Q: How does a small protein grip a surface that mixes greasy side chains, acidic groups and exposed backbone? That is the problem at this site on an FMN reductase from Alphaproteobacteria.

A: It has to cover nonpolar patches while offering partners to any polar groups it takes out of water. The structures and outcomes here are all model predictions, and experiments might show something different.

Q: The target sequence is: MKCLAISGSVRKGSTNTALLEAVARLAAPDIDITLYDGIQSLPIFSPDLGDENTPQIVLDFAAQVGEADGLIFSSPEYVHSLPGGLKNAIDWLVPRLELVDKPVALIHASHRGDLMLDTLRDVLQTVTGNYDEENFLRFNLMNLSPPEIFETLSKPDNADQIRQFLNRLNCYIQQRKNPQKAGF

The starting design, a 72-residue minibinder, is: SEELREALRAFEVARKSFAATFAKILAVEAEIEARGGRGTEGLRAELEALKGEFRVKRDRIIAIKRRIERLQ

The two are predicted to dock like this:
């Protein structure tokens, strides 16, 4: 299984980015998880720049989405909503076909942010039609540094929850691709 | 195969129609924002109709995309 992890934060060392980095390290080598780190470099979405005029950085982003078996999102809450950079990234993908029907799941780094989570769930289901809504993992990692986040998530109980989250996502991906095999 | 080529053509037509609906949604949302939410009842009704179209067209694209995957 090959996943692309997308942080809604553009700031290096953010809690959400550190969470996804830790998940990727703990999944290796069994599950290939790559972080997309270009969110802040995406131009502001314009419908006029679709098709043949799509910027190359957007094409590169879309290619990474297309090559992934599934997407894992983690996002902070800004003013009870999605960060503008994350919304912009999703907007670039909407008129494209790499995101449609793409299996997606959420992981969250805070005991707060329920309004953002409800919005993000609705957006992901609306644009992909393939949000794994039964598979959600939440940690309270607020006020931890990136090294402390990795140490916390490496503890046996947390590492096991991460493994189970990833295994559920893998099963979700496989069942949607091969429904006849799921009943063997 | 001819079935795959036809599915790819249908996919491109459906993608363009879907993108056009998305652009209309963004334009209506921008107009609602520009008015500060006042006098926007007709625009909000239009927005809900467009969101309905968006979901129908998304489901059509999902079906075509899955057909392409089966043909490959």
């Amino acid at each position: 299984m090959k996943c692309l992890a997308i942080s809604g934060s553009v700031r290096k060392g953010s809690t959400n980015t550190a969470l996804l980095e830790a998940v990727a390290r703990l999944a290796a080598p069994d599950i290939d998880i790559t972080l997309y780190d270009g969110i802040q470099s995406l131009p502001i979405f314009s419908p006029d720049l679709g098709d043949e005029n799509t910027p190359q950085i957007v094409l590169d982003f879309a290619a990474q989405v297309g090559e992934a078996d599934g997407l894992i999102f983690s996002s902070p809450e800004y003013v009870h909503s999605l960060p503008g950079g994350l919304k912009n990234a999703i907007d670039w993908l909407v008129p494209r076909l790499e995101l449609v029907d793409k299996p997606v799941a959420l992981i969250h780094a805070s005991h707060r942010g329920d309004l953002m989570l409800d919005t993000l769930r609705d957006v992901l289901q609306t644009v992909t039609g393939n949000y794994d809504e039964e598979n959600f993992l939440r940690f309270n990692l607020m006020n931890l540094s990136p090294p402390e986040i990795f140490e916390t998530l490496s503890k046996p109980d947390n590492a096991d929850q991460i493994r189970q989250f990833l295994n559920r996502l893998n099963c979700y991906i496989q069942q949607r691709k091969n429904p006849q095999k799921a009943g063997f | 195969s001819e079935e795959l080529r036809e599915a790819l053509r249908a996919f491109e037509v459906a993608r363009k129609s879907f993108a056009a609906t998305f652009a209309k949604i963004l334009a209506v949302e921008a107009e609602i924002e520009a008015r500060g939410g006042r006098g926007t009842e007709g625009l909000r009704a239009e927005l809900e109709a467009l969101k309905g179209e968006f979901r129908v067209k998304r489901d059509r694209i999902i079906a075509i995309k899955r057909r392409i995957e089966r043909l490959q």

Each round is compared with the incumbent, the best design so far. Is the swap F22L expected to increase the binder's affinity?

A: No, a large decrease is expected. The binder's Phe22, in helix 1, rests against the target's Phe45, Asp91, Val94 and Pro95. With leucine, no reliable bound arrangement emerges, which suggests that a smaller, branched side chain cannot replace the broad ring.

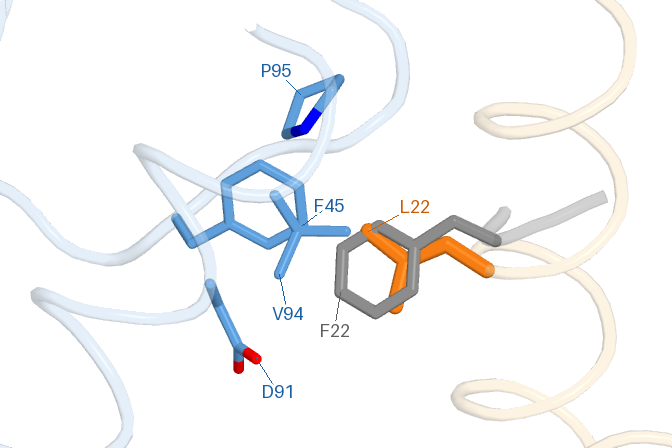
F22L is shown with the old side chain in gray, the new one in orange, and target residues Phe45, Asp91, Val94 and Pro95 in blue. Here and below, any dashes link polar atoms that lie close in one sampled model; some don't hold up in repeat predictions, and the text doesn't count them.

Q: What is the expected affinity change for L26R?

A: None to speak of. Leu26, in binder helix 1, touches the target's Phe45 and Pro47. Arginine instead forms a salt bridge with target Asp91 but sits near the positive Lys87. The gains and losses may cancel, and leucine stays.

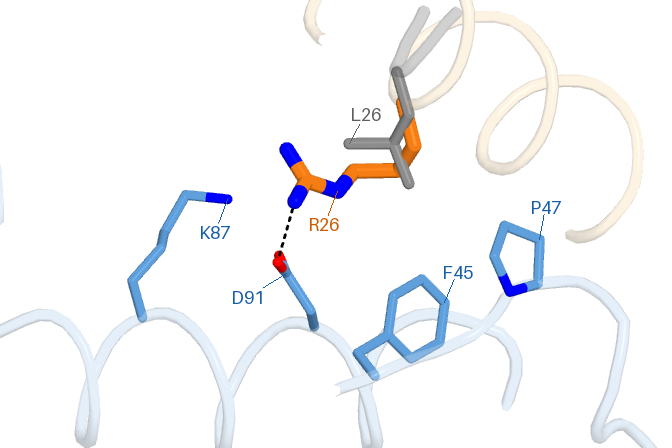
L26R is shown with target residues Phe45, Pro47, Lys87 and Asp91.

Q: Is R58Q an upgrade over the incumbent?

A: No, it's a predicted downgrade. Arg58, in binder helix 2, hydrogen-bonds to the backbone of target Gln125 and Thr126 and lies against Gly129. Glutamine bonds to the backbone of Thr126 and Val127 instead, and packing rearranges elsewhere. Its shorter reach may seat the binder less well.

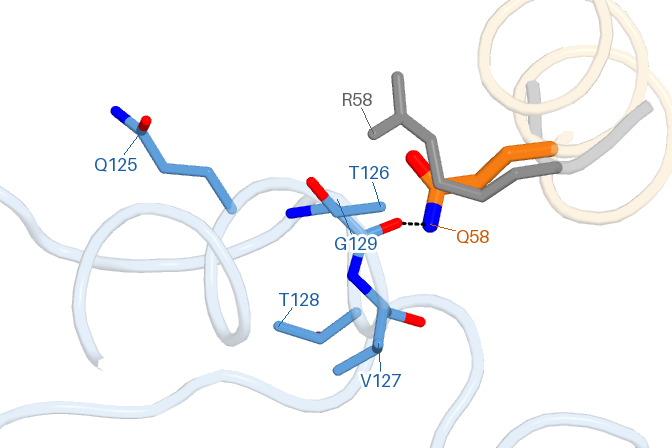
R58Q is shown with target residues Gln125 through Gly129.

Q: What does R58G do to the strength of the complex?

A: It is predicted to weaken it. Glycine has no side chain to reach the target backbone that arginine holds, and the binder's placement becomes uncertain. Glycine may also loosen the helix.

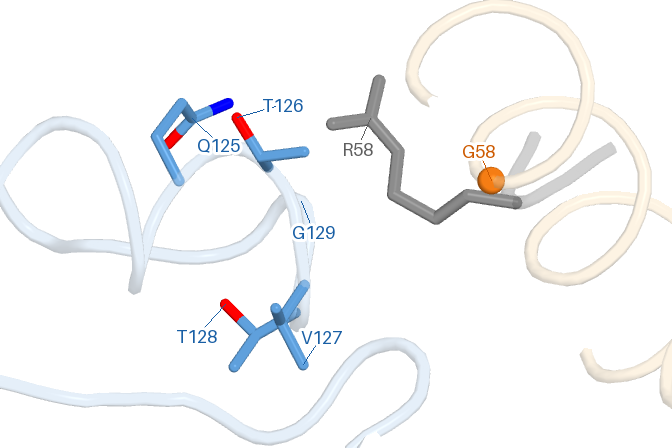
R58G is shown beside the target stretch from Gln125 to Gly129.

Q: Is R58W expected to increase affinity?

A: No, a large decrease is expected. The variant has no dependable docked position, so bulk seems no substitute for arginine's slender chain and hydrogen-bonding tip. The binder keeps Arg58.

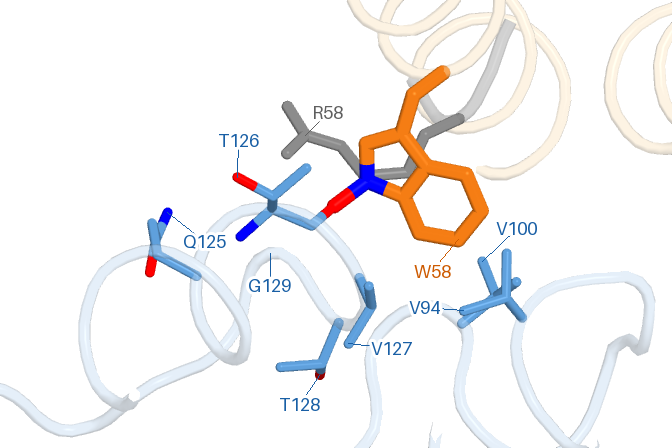
R58W is shown with target residues Val94, Val100 and Gln125 through Gly129.

Q: What affinity change is expected for K16T/F22M?

A: A large decrease. In binder helix 1, Lys16 has no steady target contact, while Phe22 covers the patch around target Phe45. The variant cannot be placed with confidence. Losing the ring is a plausible cause given F22L, but this round doesn't separate the swaps.

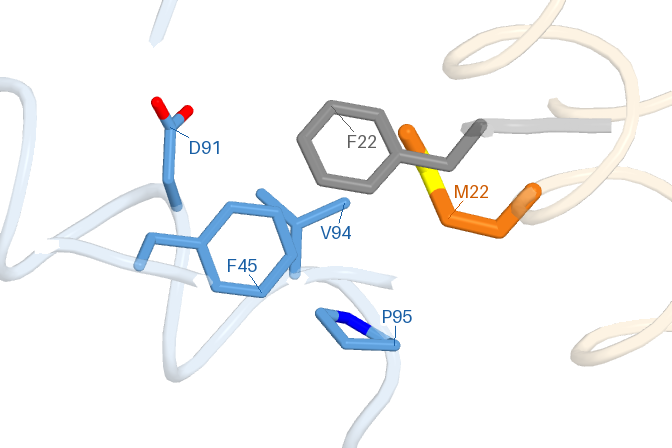
F22M is shown with target residues Phe45, Asp91, Val94 and Pro95.

Q: Is K65F an upgrade for binding?

A: No, it's predicted to be a steep downgrade. Lys65, in binder helix 2, hydrogen-bonds to the backbone of target Val100. A phenyl ring can neither donate that bond nor complement the nearby acidic residues, which may be why no convincing complex emerges.

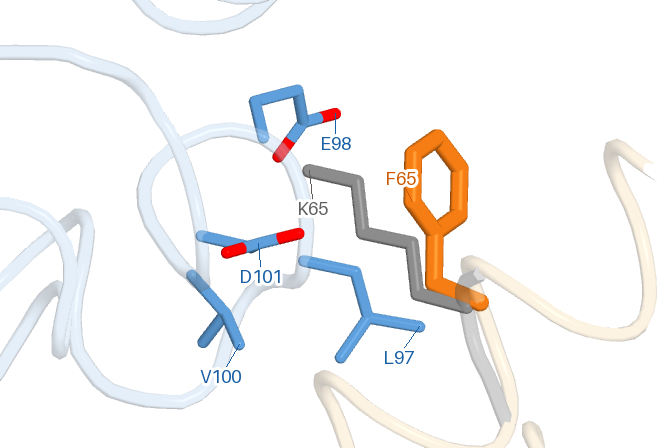
K65F is laid onto the earlier design's pose, with target residues Leu97, Glu98, Val100 and Asp101.

Q: What does E6R/I61V do to the strength of the complex?

A: Nothing notable is predicted. Binder position 6, in helix 1, has no lasting target contact with either residue. In helix 2, Ile61 touches target Leu97, whereas the smaller valine touches Val100. The binder's Arg15 also gains a hydrogen bond to the backbone of target Pro95. It looks like an even trade, and neither swap is kept.

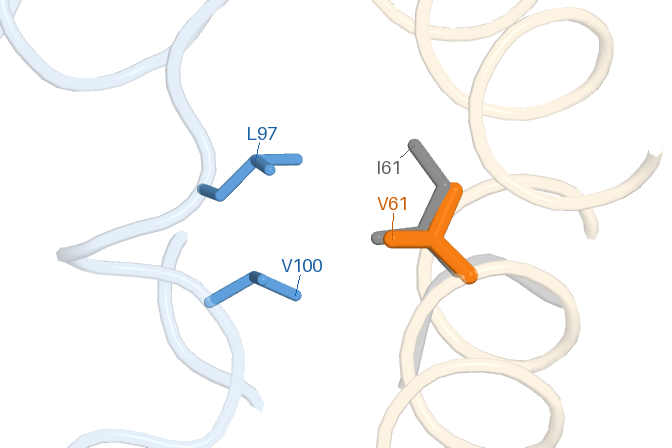
I61V is shown with target residues Leu97 and Val100.

Q: Is F54P expected to raise affinity?

A: No, a large drop is expected. Phe54, in binder helix 2, lies against target Val94, Thr126 and Val127. Proline removes the ring and can distort a helix, and either effect could explain why the binding mode becomes uncertain.

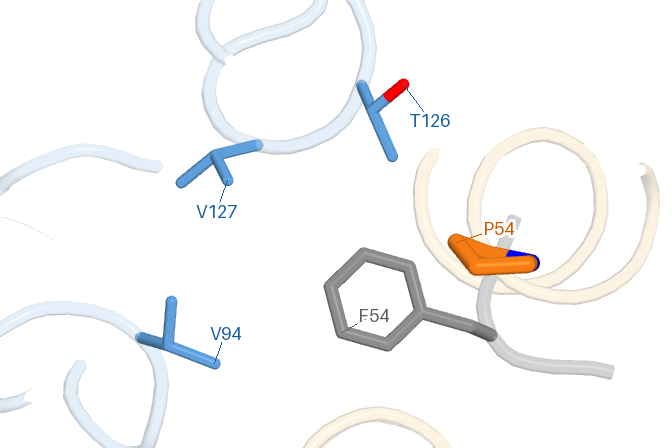
F54P is shown with target residues Val94, Thr126 and Val127.

Q: What is the expected affinity change for F18Q?

A: An increase, so this becomes the incumbent. Phe18, in binder helix 1, presses against target Val94 and Val100, which glutamine only grazes. Binder Arg15 gains a hydrogen bond to the backbone of target Pro95, while binder Phe54 loses contact with target Val127. Reduced packing doesn't itself explain a gain, but perhaps a flexible polar side chain suits this spot better than a rigid ring.

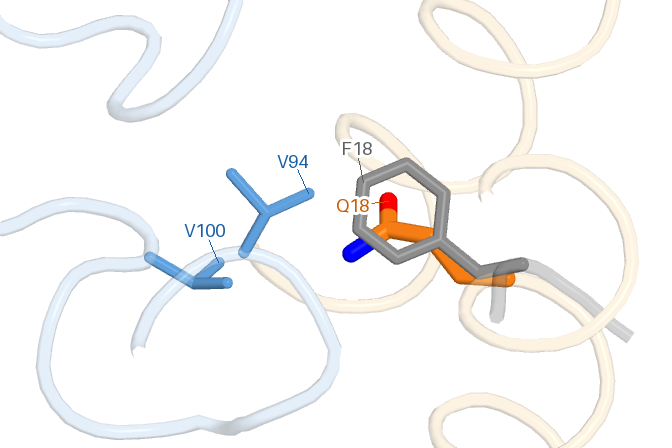
F18Q is shown with target residues Val94 and Val100.

Q: Is E69R an upgrade over that incumbent?

A: No, it's a predicted sideways move. Glu69, in binder helix 2, has no steady partner, while arginine forms a salt bridge with target Asp101. That may add little because the binder's Arg66 already pairs with the same aspartate. The swap is dropped.

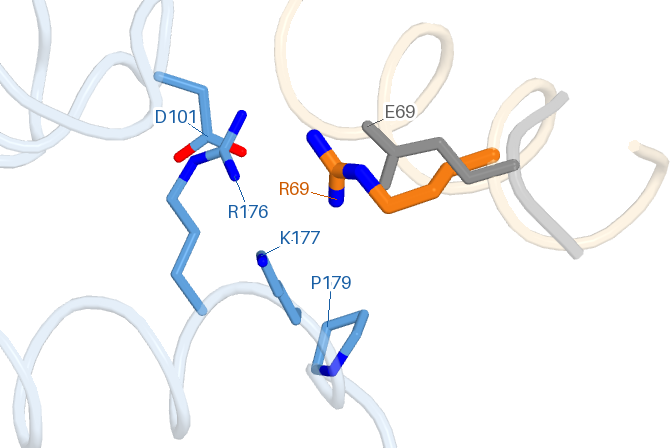
E69R is shown with target residues Asp101, Arg176, Lys177 and Pro179.

Q: What does Q18K do to the strength of the complex?

A: It is predicted to strengthen it. Where the binder's glutamine only brushes the target, lysine hydrogen-bonds to the backbone of target Val94. A long chain ending in an amino group seems well suited to reaching a carbonyl that the original phenylalanine cannot satisfy. Lys18 is carried forward.

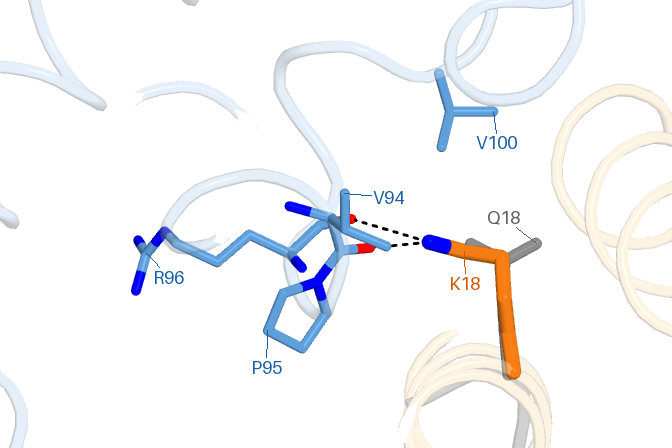
Q18K is shown with target residues Val94, Pro95, Arg96 and Val100.

Q: Is F54Y/K65E expected to increase affinity?

A: No, a large decrease is expected. Binder Tyr54 keeps the packing against target Val94 and Thr126 and adds a hydrogen bond to the Val94 backbone. Binder Glu65, however, loses lysine's bond to target Val100 and puts negative charge near Asp101. Binder Arg15 and Ala19 also lose contacts with target Pro95, although new ones form along helix 2. Repulsion is a reasonable suspect, but neither swap is tested alone.

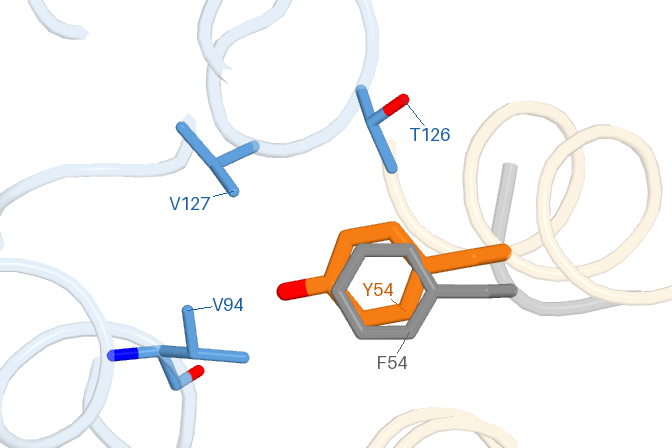
F54Y is shown with target residues Val94, Thr126 and Val127.

Q: What affinity change is expected for F11L/I61V?

A: An increase, and both swaps join the incumbent. In binder helix 1, Leu11 touches target Leu97 as phenylalanine does. Binder Ile61, which by now touches target Leu97 and Val100, keeps only Val100 as valine. Binder Lys65 gains a backbone hydrogen bond to target Leu97 and packing against Val100, and binder Leu26 regains target Pro47.

Smaller side chains may let the helices settle more comfortably. The credit belongs to the pair, since the earlier, neutral appearance of I61V involves a different partner and background.

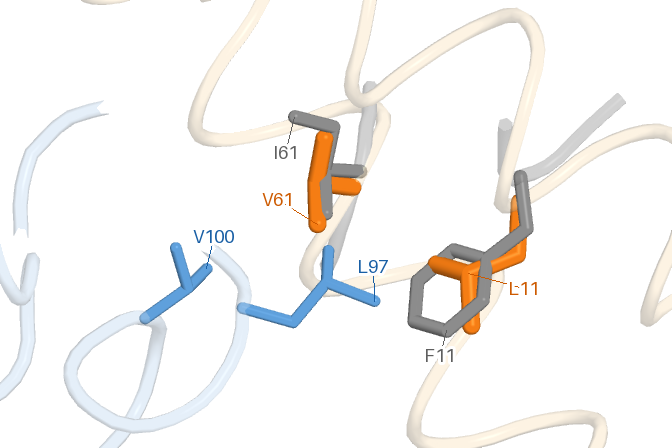
F11L/I61V is shown with target residues Leu97 and Val100.

Q: Is E12D an upgrade over the incumbent?

A: No, the prediction is a sideways move. Glu12, in binder helix 1, lies near the target's similarly charged Asp51, and the shorter aspartate makes no steady contact. That repulsion apparently costs little, and glutamate stays.

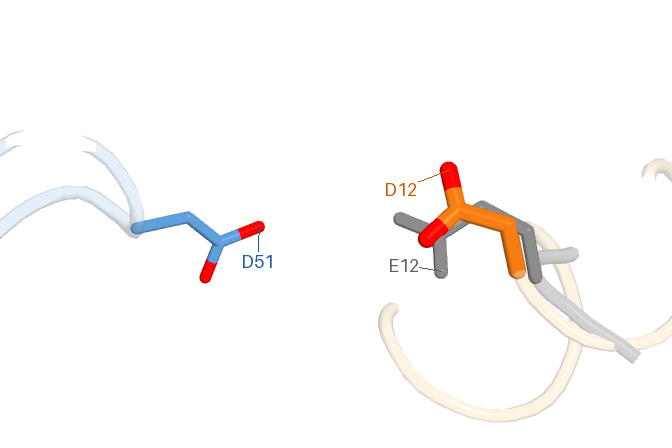
E12D is shown with target residue Asp51.

Q: What does A20P do to the strength of the complex?

A: Nothing notable is predicted, so it isn't kept. Neither residue at this helix 1 position steadily touches the target. Binder Ala19 loses target Pro95, while binder Lys51 and Arg55 gain salt bridges to target Asp122. Proline usually strains a helix, and the contacts don't clearly explain the tolerance here.

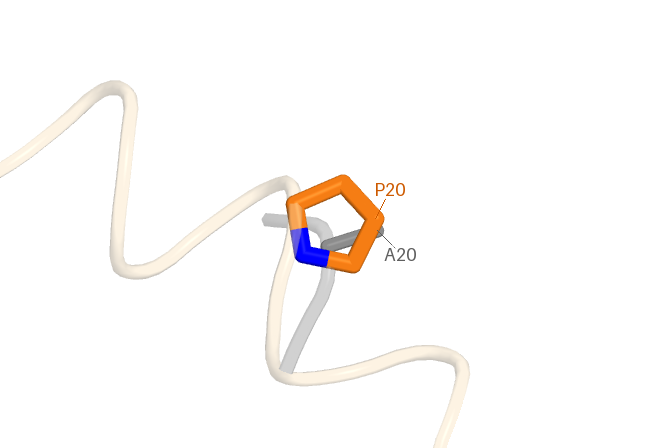
A20P is shown with no target residue close enough to be drawn.

Q: Is R15I expected to increase affinity?

A: No, a decrease is expected. Arg15, in binder helix 1, forms a salt bridge with target Asp51, hydrogen-bonds to the Pro95 backbone and lies along Arg96 and Leu97. Isoleucine retains only the Leu97 contact, and binder Lys65 loses its bond to that residue's backbone. The lost polar interactions probably matter, and arginine stays.

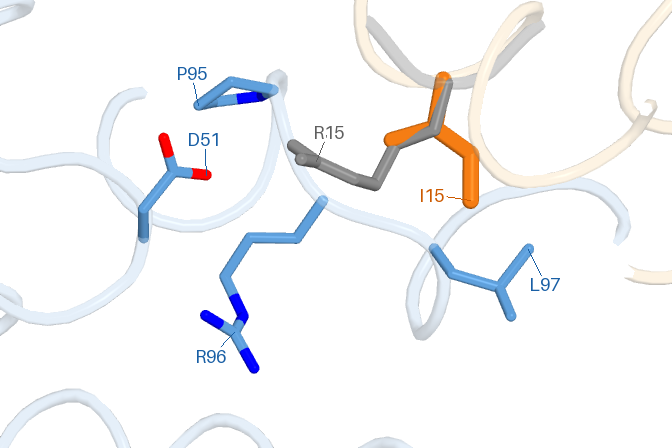
R15I is shown with target residues Asp51, Pro95, Arg96 and Leu97.

Q: Which design is best overall?

A: The one carrying F11L/F18K/I61V relative to the start. It is predicted to bind far better than the starting design, with a confidently modelled interface.

Its sequence is: SEELREALRALEVARKSKAATFAKILAVEAEIEARGGRGTEGLRAELEALKGEFRVKRDRVIAIKRRIERLQ

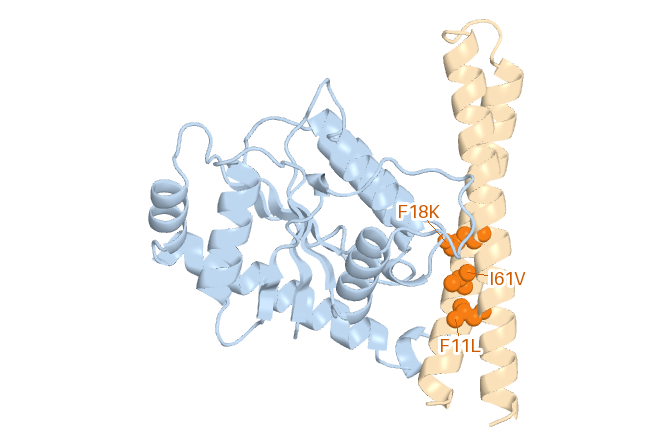
The whole final complex is shown with the target in pale blue, the binder in pale orange and the side chains that differ from the start as orange spheres.

Q: What does this target want from a binder?

A: The predictions favor nonpolar packing combined with long, positive side chains that reach the target's backbone. For packing, they favor binder Phe22 against target Phe45, Val94 and Pro95, and binder Phe54 against target Val94 and Thr126. Near target Leu97 and Val100, they prefer the smaller binder pair Leu11 and Val61. The binder's Arg15, Lys18, Arg58 and Lys65 supply hydrogen bonds to the backbone, while its Arg15 and Arg66 pair with target Asp51 and Asp101, respectively.

They disfavor losing the ring at binder position 22, proline at 54, and the tested replacements for Arg15, Arg58 and Lys65, though the case against glutamate at 65 rests on a double swap. Extra salt bridges from binder positions 26 or 69 bring no expected gain, so positive charge seems most useful where it also meets a backbone carbonyl.